# Minibinder mutations against a GntR family regulator

A lone phenylalanine sat in the helical binding site of the target, a GntR family transcriptional regulator from Hyphomicrobiales, among methionines, leucines and charged side chains. Structures and binding outcomes here were all computed, and no measured affinity backed them.

Target sequence, possibly one domain of the protein: MSEVPTTTGSVPKNLGTFSSAERFKIIHDEIRHRICFLIYPPGHQLSETALASEFGVSRTPVRSVLAQLEAEGLIETHHGVATRVTQIELATLRDEYELRMSLAELAGQMGLIPATEDAIESLEQVSLDLDALRLTPSSIEYAKINLDFHKIFIGRIRSNSLRTLIDRLYFRTSRIWLAKIPLINWSNEIQTFQRQVQLMGEMFKMGDDRGVGILQRHIIFTSLMRLVKYGAE

Starting binder, 73 residues: MSDDDDDDEEEIAKLFKRVADAMEKNEEAYREYWESGDEDDKPELAKEMRELFQEFDKLIERFKERRKKRKKR

Predicted starting complex, target first:
């Protein structure tokens, strides 16, 4: 039985060739990915020394990354005690999703950066990836495709503060999906999400920013309803 | 912009208005159910949304056919 991969497979081998800012982002995004895909489950202990060795860097940039992840609510660090991944806060689930829904609609109301041809093509690729997923269902692959879609949406958000807040809320709630959604009725779930993505592509082409925000709100809502429907079972 | 492109955008806008109205009703019904906790209040909302997305599928197929014809000119 194969184990779940410990990395995304996208981390460059020689981080010494990157600037300090680039190294920070690479290490931060990798550790956040591991947390959000349950490679590092709640309660998992993180070691500065072990991570520094793994990434081939000193402990200083790792310490900085862990401080940022703690500010994002993904880990807890107690002075003199090992750093641990935070628990999934199911009791606040509805409130978190309501906030994500409201912020998505607000983003559309505020006006978005015009959609590029690359963004439209990326949505088409998400739809194709969902077609392929129907043949070989995988919770992890669904989550990766969902993250790709999220990145396309937030790429259009003009306000850096709003983009950062939406992104943080996404990563605080995304691991609930993998924890609660077993392999059930995937064809319907994939088909529904695929249709939502295709309609989003039409909203992008038309330049209908308010429509983009309303549709994103609904996509977040249907994600919550799937969790309520299947996660309780 | 051709007349076909204007017609396509108008059709999508009309369909999206109906989708948005259905989304609002769906969200309100589920919020009421969530607050009550009464299984007798559980809404049956998937049918209307499914029908609207089936309409959307047909619309997109027509747009693809129109785009193929324009590209050959």
């Amino acid at each position: 039985m194969s184990e779940v991969p410990t990395t995304t497979g996208s981390v460059p081998k020689n981080l010494g060739t990157f600037s300090s800012a680039e190294r920070f982002k690479i290490i931060h995004d990798e550790i956040r990915h591991r947390i959000c895909f349950l490679i590092y489950p709640p309660g998992h202990q993180l070691s500065e020394t072990a991570l520094a060795s793994e990434f081939g860097v000193s402990r200083t940039p790792v310490r900085s990354v862990l401080a940022q992840l703690e500010a994002e609510g993904l880990i807890e660090t107690h002075h003199g005690v090992a750093t641990r991944v935070t628990q999934i806060e199911l009791a606040t689930l509805r409130d978190e999703y309501e906030l994500r829904m409201s912020l998505a609609e607000l983003a559309g109301q505020m006006g978005l950066i015009p959609a590029t041809e690359d963004a439209i093509e990326s949505l088409e690729q998400v739809s194709l990836d969902l077609d392929a997923l129907r043949l070989t269902p995988s919770s992890i692959e669904y989550a990766k495709i969902n993250l790709d879609f999220h990145k396309i949406f937030i790429g259009r958000i003009r306000s850096n503060s709003l983009r950062t807040l939406i992104d943080r809320l996404y990563f605080r709630t995304s691991r609930i999906w993998l924890a609660k959604i077993p392999l059930i009725n995937w064809s319907n779930e994939i088909q529904t999400f695929q249709r939502q993505v295709q309609l989003m592509g039409e909203m992008f082409k038309m330049g209908d920013d308010r429509g983009v925000g309303i549709l994103q709100r609904h996509i977040i809502f249907t994600s919550l309803m799937r969790l309520v429907k299947y996660g309780a079972e | 912009m051709s007349d076909d492109d204007d017609d396509d955008e108008e059709e999508i806008a009309k369909l999206f208005k109906r989708v948005a109205d259905a989304m609002e009703k769906n969200e309100e019904a589920y919020r009421e159910y969530w607050e009550s906790g009464d299984e007798d209040d559980k809404p049956e909302l998937a049918k209307e949304m499914r029908e609207l997305f089936q309409e959307f599928d047909k619309l997109i197929e027509r747009f693809k056919e129109r785009r193929k014809k324009r590209k050959k000119r």

Binder helix 1 lay along target I214, H218 and that phenylalanine, F221, while helix 2 faced target R195, L199 and E202. Every mutation was in the binder, and each variant was compared with the current lead, initially the starting sequence.

## D57N

D57N was predicted to diminish binding. Binder D57 had packed against target R195 and formed a salt bridge with it, whereas the variant could not be placed confidently. Asparagine is similar in size but neutral, which suggested that the charge mattered.

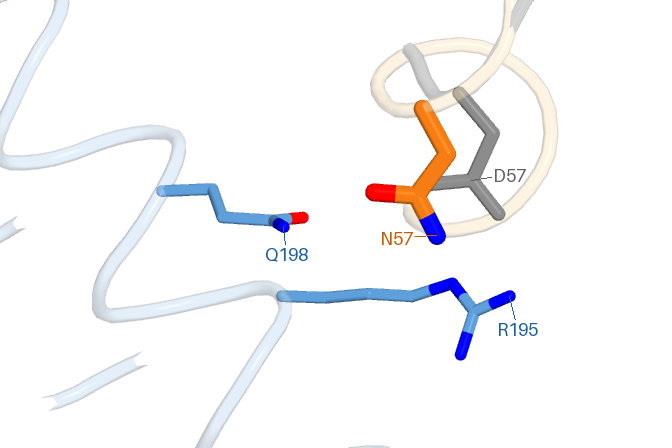
D57N overlaid on the earlier pose near target R195 and Q198, with the old side chain gray, the new one orange and target residues blue. Each close-up shows one of several predicted models, with close polar atoms joined by dashes; the text goes by what most predictions agree on, which may be fewer bonds.

## E27L

A large drop in affinity was expected from E27L. Binder E27 had paired with target R217 and rested against F221. Leucine could offer nonpolar contact but no salt bridge, a plausible reason why no reliable pose emerged.

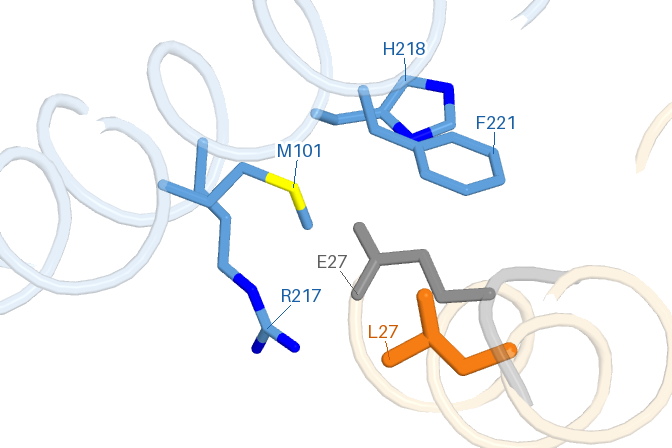
E27L overlaid on the earlier pose near target R217, H218 and F221.

## W34L + R67K

Together, W34L + R67K were expected to reduce affinity. Binder W34 had spanned target R94, L224 and M225, while R67 bridged to target E202 near the like charge of K205. Leucine covers less surface, and lysine keeps the charge with a different geometry. The pose was uncertain, and either mutation could have been responsible.

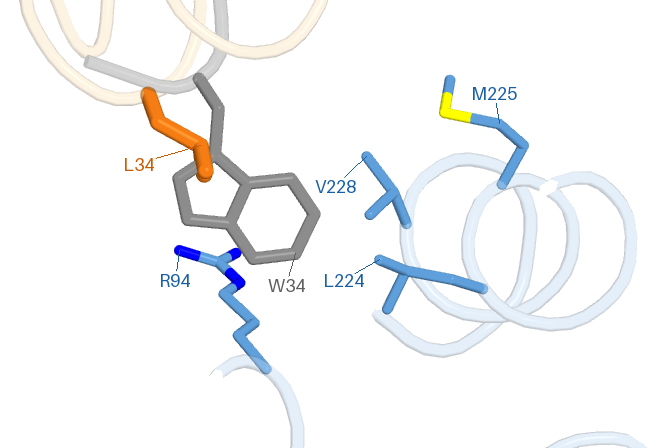
W34L beside target R94, L224, M225 and V228.

## E27P

E27P was predicted to diminish binding sharply. Proline removed the charge that paired with target R217 and may also have distorted helix 1. The model offered no dependable arrangement of the complex.

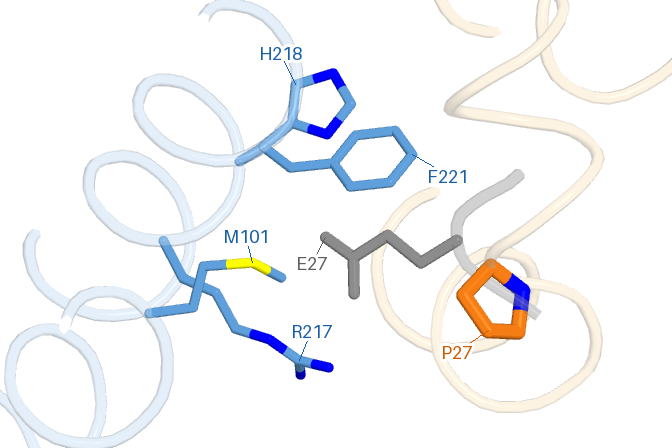
E27P overlaid on the earlier pose near target R217, H218 and F221.

## F16Y + E27Q

The prediction for F16Y + E27Q was reduced affinity. Binder F16 had nestled among target L199, M203, G211, I214 and L215, a nonpolar patch with little to offer a hydroxyl. Glutamine, meanwhile, could not retain the salt bridge to target R217. With no trustworthy pose, their effects remained entangled.

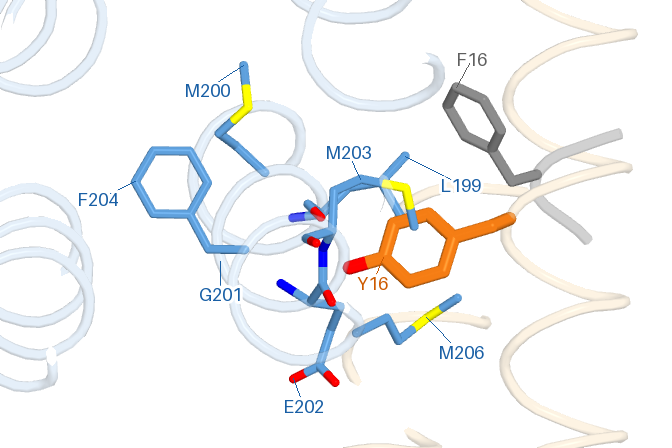
F16Y overlaid on the earlier pose near target L199, E202 and M203.

## E9L + F16Y

E9L + F16Y was expected to reduce affinity greatly. Binder E9 had only grazed target M206, while F16 had occupied the nonpolar patch. This variant also lacked a convincing pose. Tyrosine came under suspicion again, though it was never tried alone.

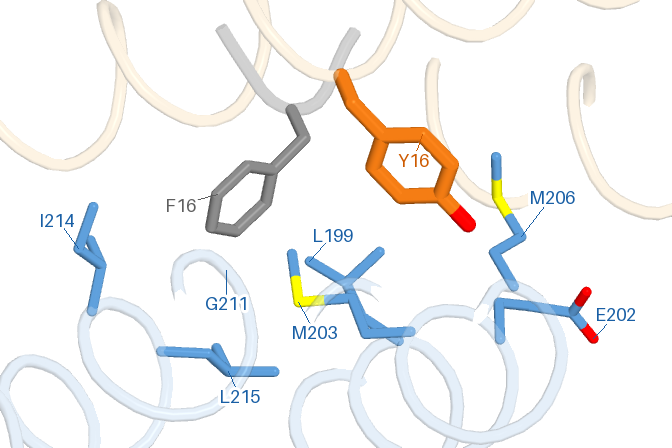
F16Y among target L199, M203, I214 and L215.

## M49E

M49E was predicted to boost binding substantially. Methionine had made only glancing contact with target H218, but glutamate formed a salt bridge with target K229. Binder Y30 also gained packing against K229, and binder F56 against target R195. Giving the lysine a charged partner apparently helped seat both helices, and this variant became the current lead.

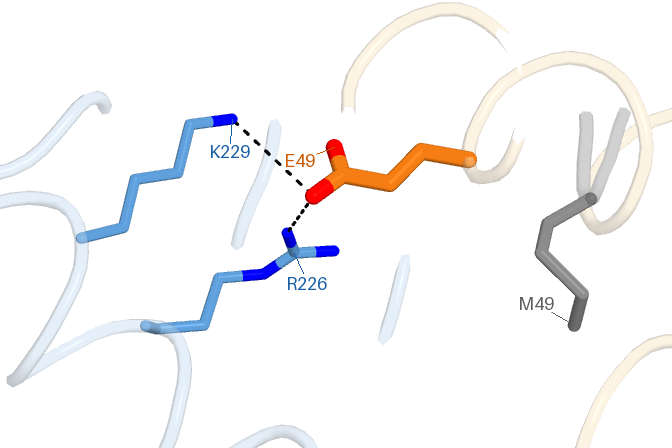
M49E near target R226 and K229, with the old binder overlaid on the new pose.

## F63Y

Predicted binding fell steeply with F63Y. Binder F63 had packed against target E202, M203 and M206; tyrosine lost M203. The E49 salt bridge and the other two contacts gained with M49E also disappeared, although binder E27 picked up target M101 and R31 packed against target E98. The hydroxyl may have fitted poorly beside the methionines and shifted the binder.

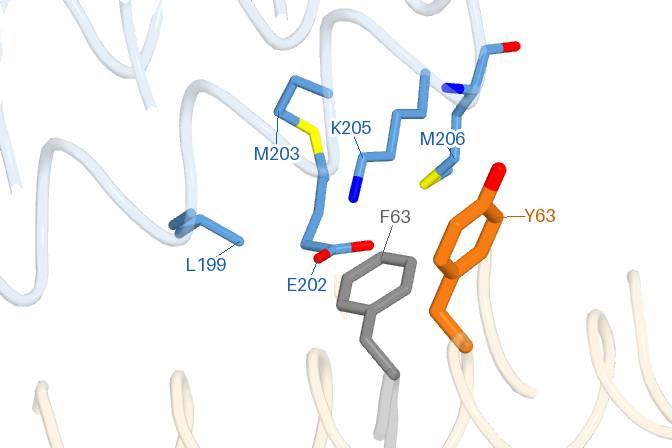
F63Y beside target E202, M203 and M206.

## E27K

E27K was expected to reduce affinity severely. In the current lead, binder E27 hydrogen-bonded to target H218 as well as contacting R217 and F221. Lysine yielded no credible pose, probably because it replaced attraction to the arginine with repulsion.

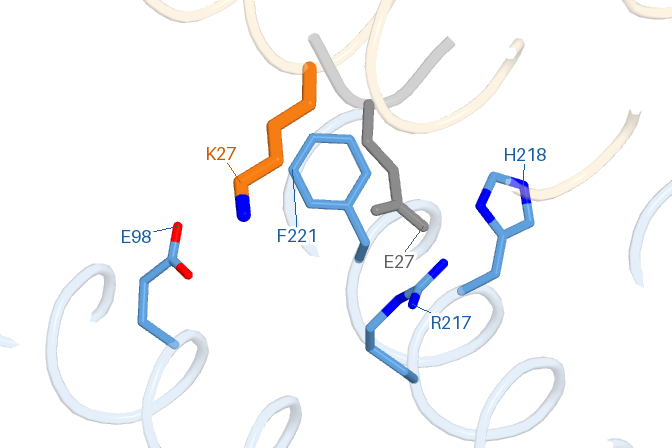
E27K overlaid on the earlier pose near target R217, H218 and F221.

## E27L + Y30I

Much weaker binding was predicted for E27L + Y30I, whose placement was unresolved. Leucine again gave up the polar contacts of E27, and isoleucine removed a ring that had lain across target F221, M225 and K229. Since E27L alone had already been costly, little could be concluded about Y30I.

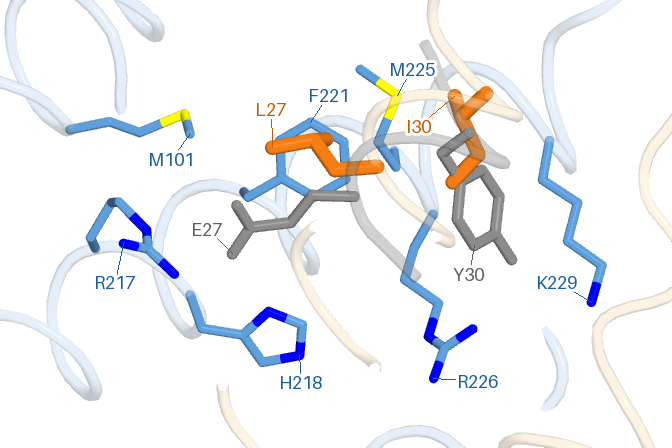
E27L + Y30I overlaid on the earlier pose near target R217, F221, M225 and K229.

## L52I + D57P

L52I + D57P was predicted to diminish binding heavily. Binder L52 had touched target H218, and D57 had paired with target R195. Proline erased that charge, and both replacements suit helices less well than the originals. No firm pose was available to help apportion the loss.

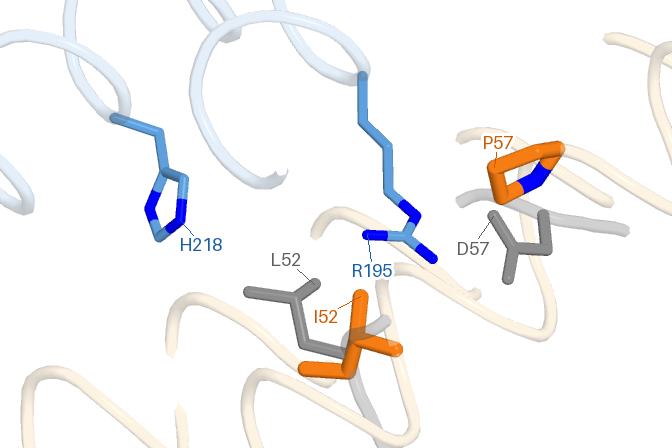
L52I + D57P overlaid on the earlier pose near target R195 and H218.

## M23L

Though conservative, M23L was expected to reduce affinity dramatically. Binder M23 had leaned on target H218, and the variant could not be positioned reliably. Branched leucine may have fitted less well than flexible methionine, but that one contact did not explain the size of the loss.

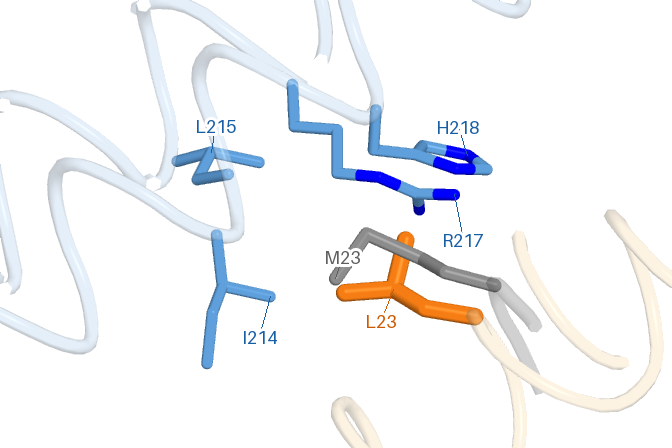
M23L beside target I214, L215, R217 and H218.

## R31Y + F56Q

R31Y + F56Q was expected to enhance affinity. Binder position 31 traded a salt bridge with target E98 for packing against R94, E98 and F221. Binder Q56 kept the contacts that phenylalanine had made with target R195 and L199, and F16 gained target L215. Broader packing by tyrosine was a plausible explanation, but neither mutation was tested alone. Both joined M49E in the current lead.

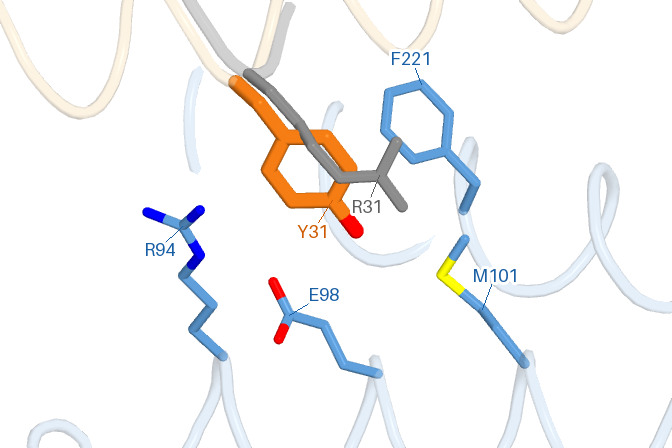
R31Y beside target R94, E98, M101 and F221.

## F53I + L59D

For F53I + L59D, the model predicted far weaker binding and settled on no clear pose. Binder F53 had covered target T192 and R195, and L59 had met target L199. The smaller isoleucine, the charge introduced beside a leucine, or both could have been to blame.

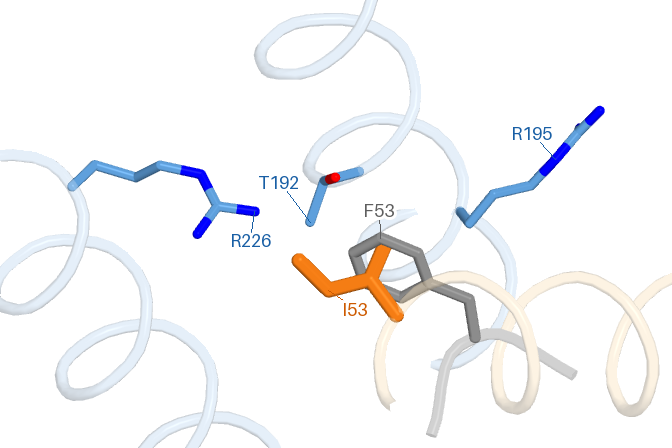
F53I near target T192, R195 and R226.

## F16L + M23D

F16L + M23D was predicted to diminish binding markedly. Binder L16 kept target M203 but lost G211, I214 and L215, while D23 still packed against target H218 and added a hydrogen bond. Elsewhere, binder W34, L52 and I60 lost target L224, H218 and Q198, respectively. The new bond evidently did not compensate, though neither mutation was isolated.

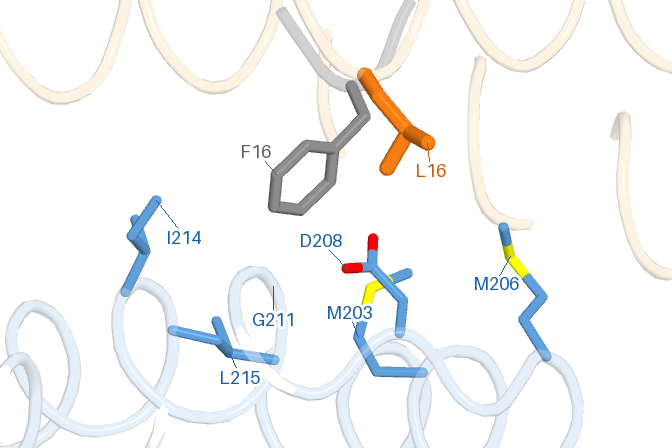
F16L near target M203, G211, I214 and L215.

## Y33I

Y33I was expected to reduce affinity. Binder Y33 had just brushed target V228, and isoleucine made no consistent target contact. So marginal a contact did not readily account for the result.

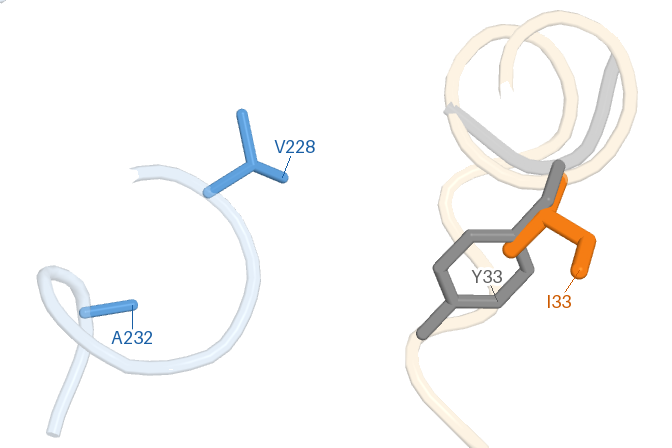
Y33I near target V228 and A232.

## The resulting design

The best design carried R31Y + M49E + F56Q. It had a confidently modelled interface and was predicted to bind far better than the starting binder.

Final sequence: MSDDDDDDEEEIAKLFKRVADAMEKNEEAYYEYWESGDEDDKPELAKEERELFQEQDKLIERFKERRKKRKKR

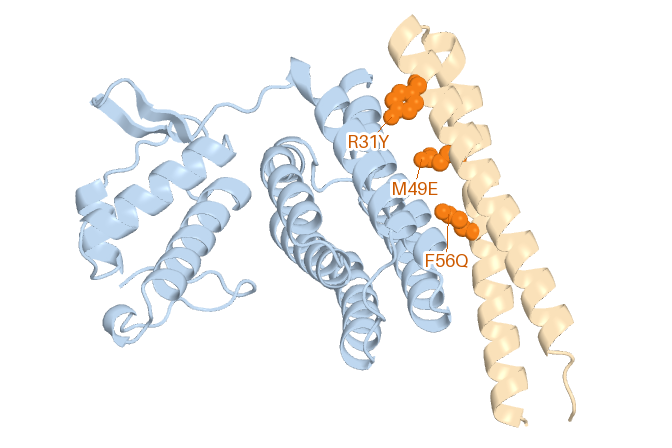
The whole final complex, with the target pale blue, the binder pale orange and side chains differing from the start as orange spheres.

## What this target wanted from a binder

The predictions favored acidic side chains at binder positions 27, 49 and 57, opposite target R217, K229 and R195. Binder E35 and R67 supplied further salt bridges to target R94 and E202, though their individual value was untested.

Around these pairs, the favored design used aromatic packing: binder F16 and F63 near target M203, Y30, Y31 and W34 around target F221, M225 and R94, and F53 against target R195. Binder M23 and L52 met target H218, and L59 and I60 met target L199. Position 56 accepted glutamine, at least alongside Y31.

The predictions argued against removing the charge at 27 or 57, adding a hydroxyl at 63, and making the substitutions M23L or Y33I. Evidence against replacing F16, shrinking the rings at 30, 34 or 53, or placing a charge at 59 was less direct, coming only from paired mutations.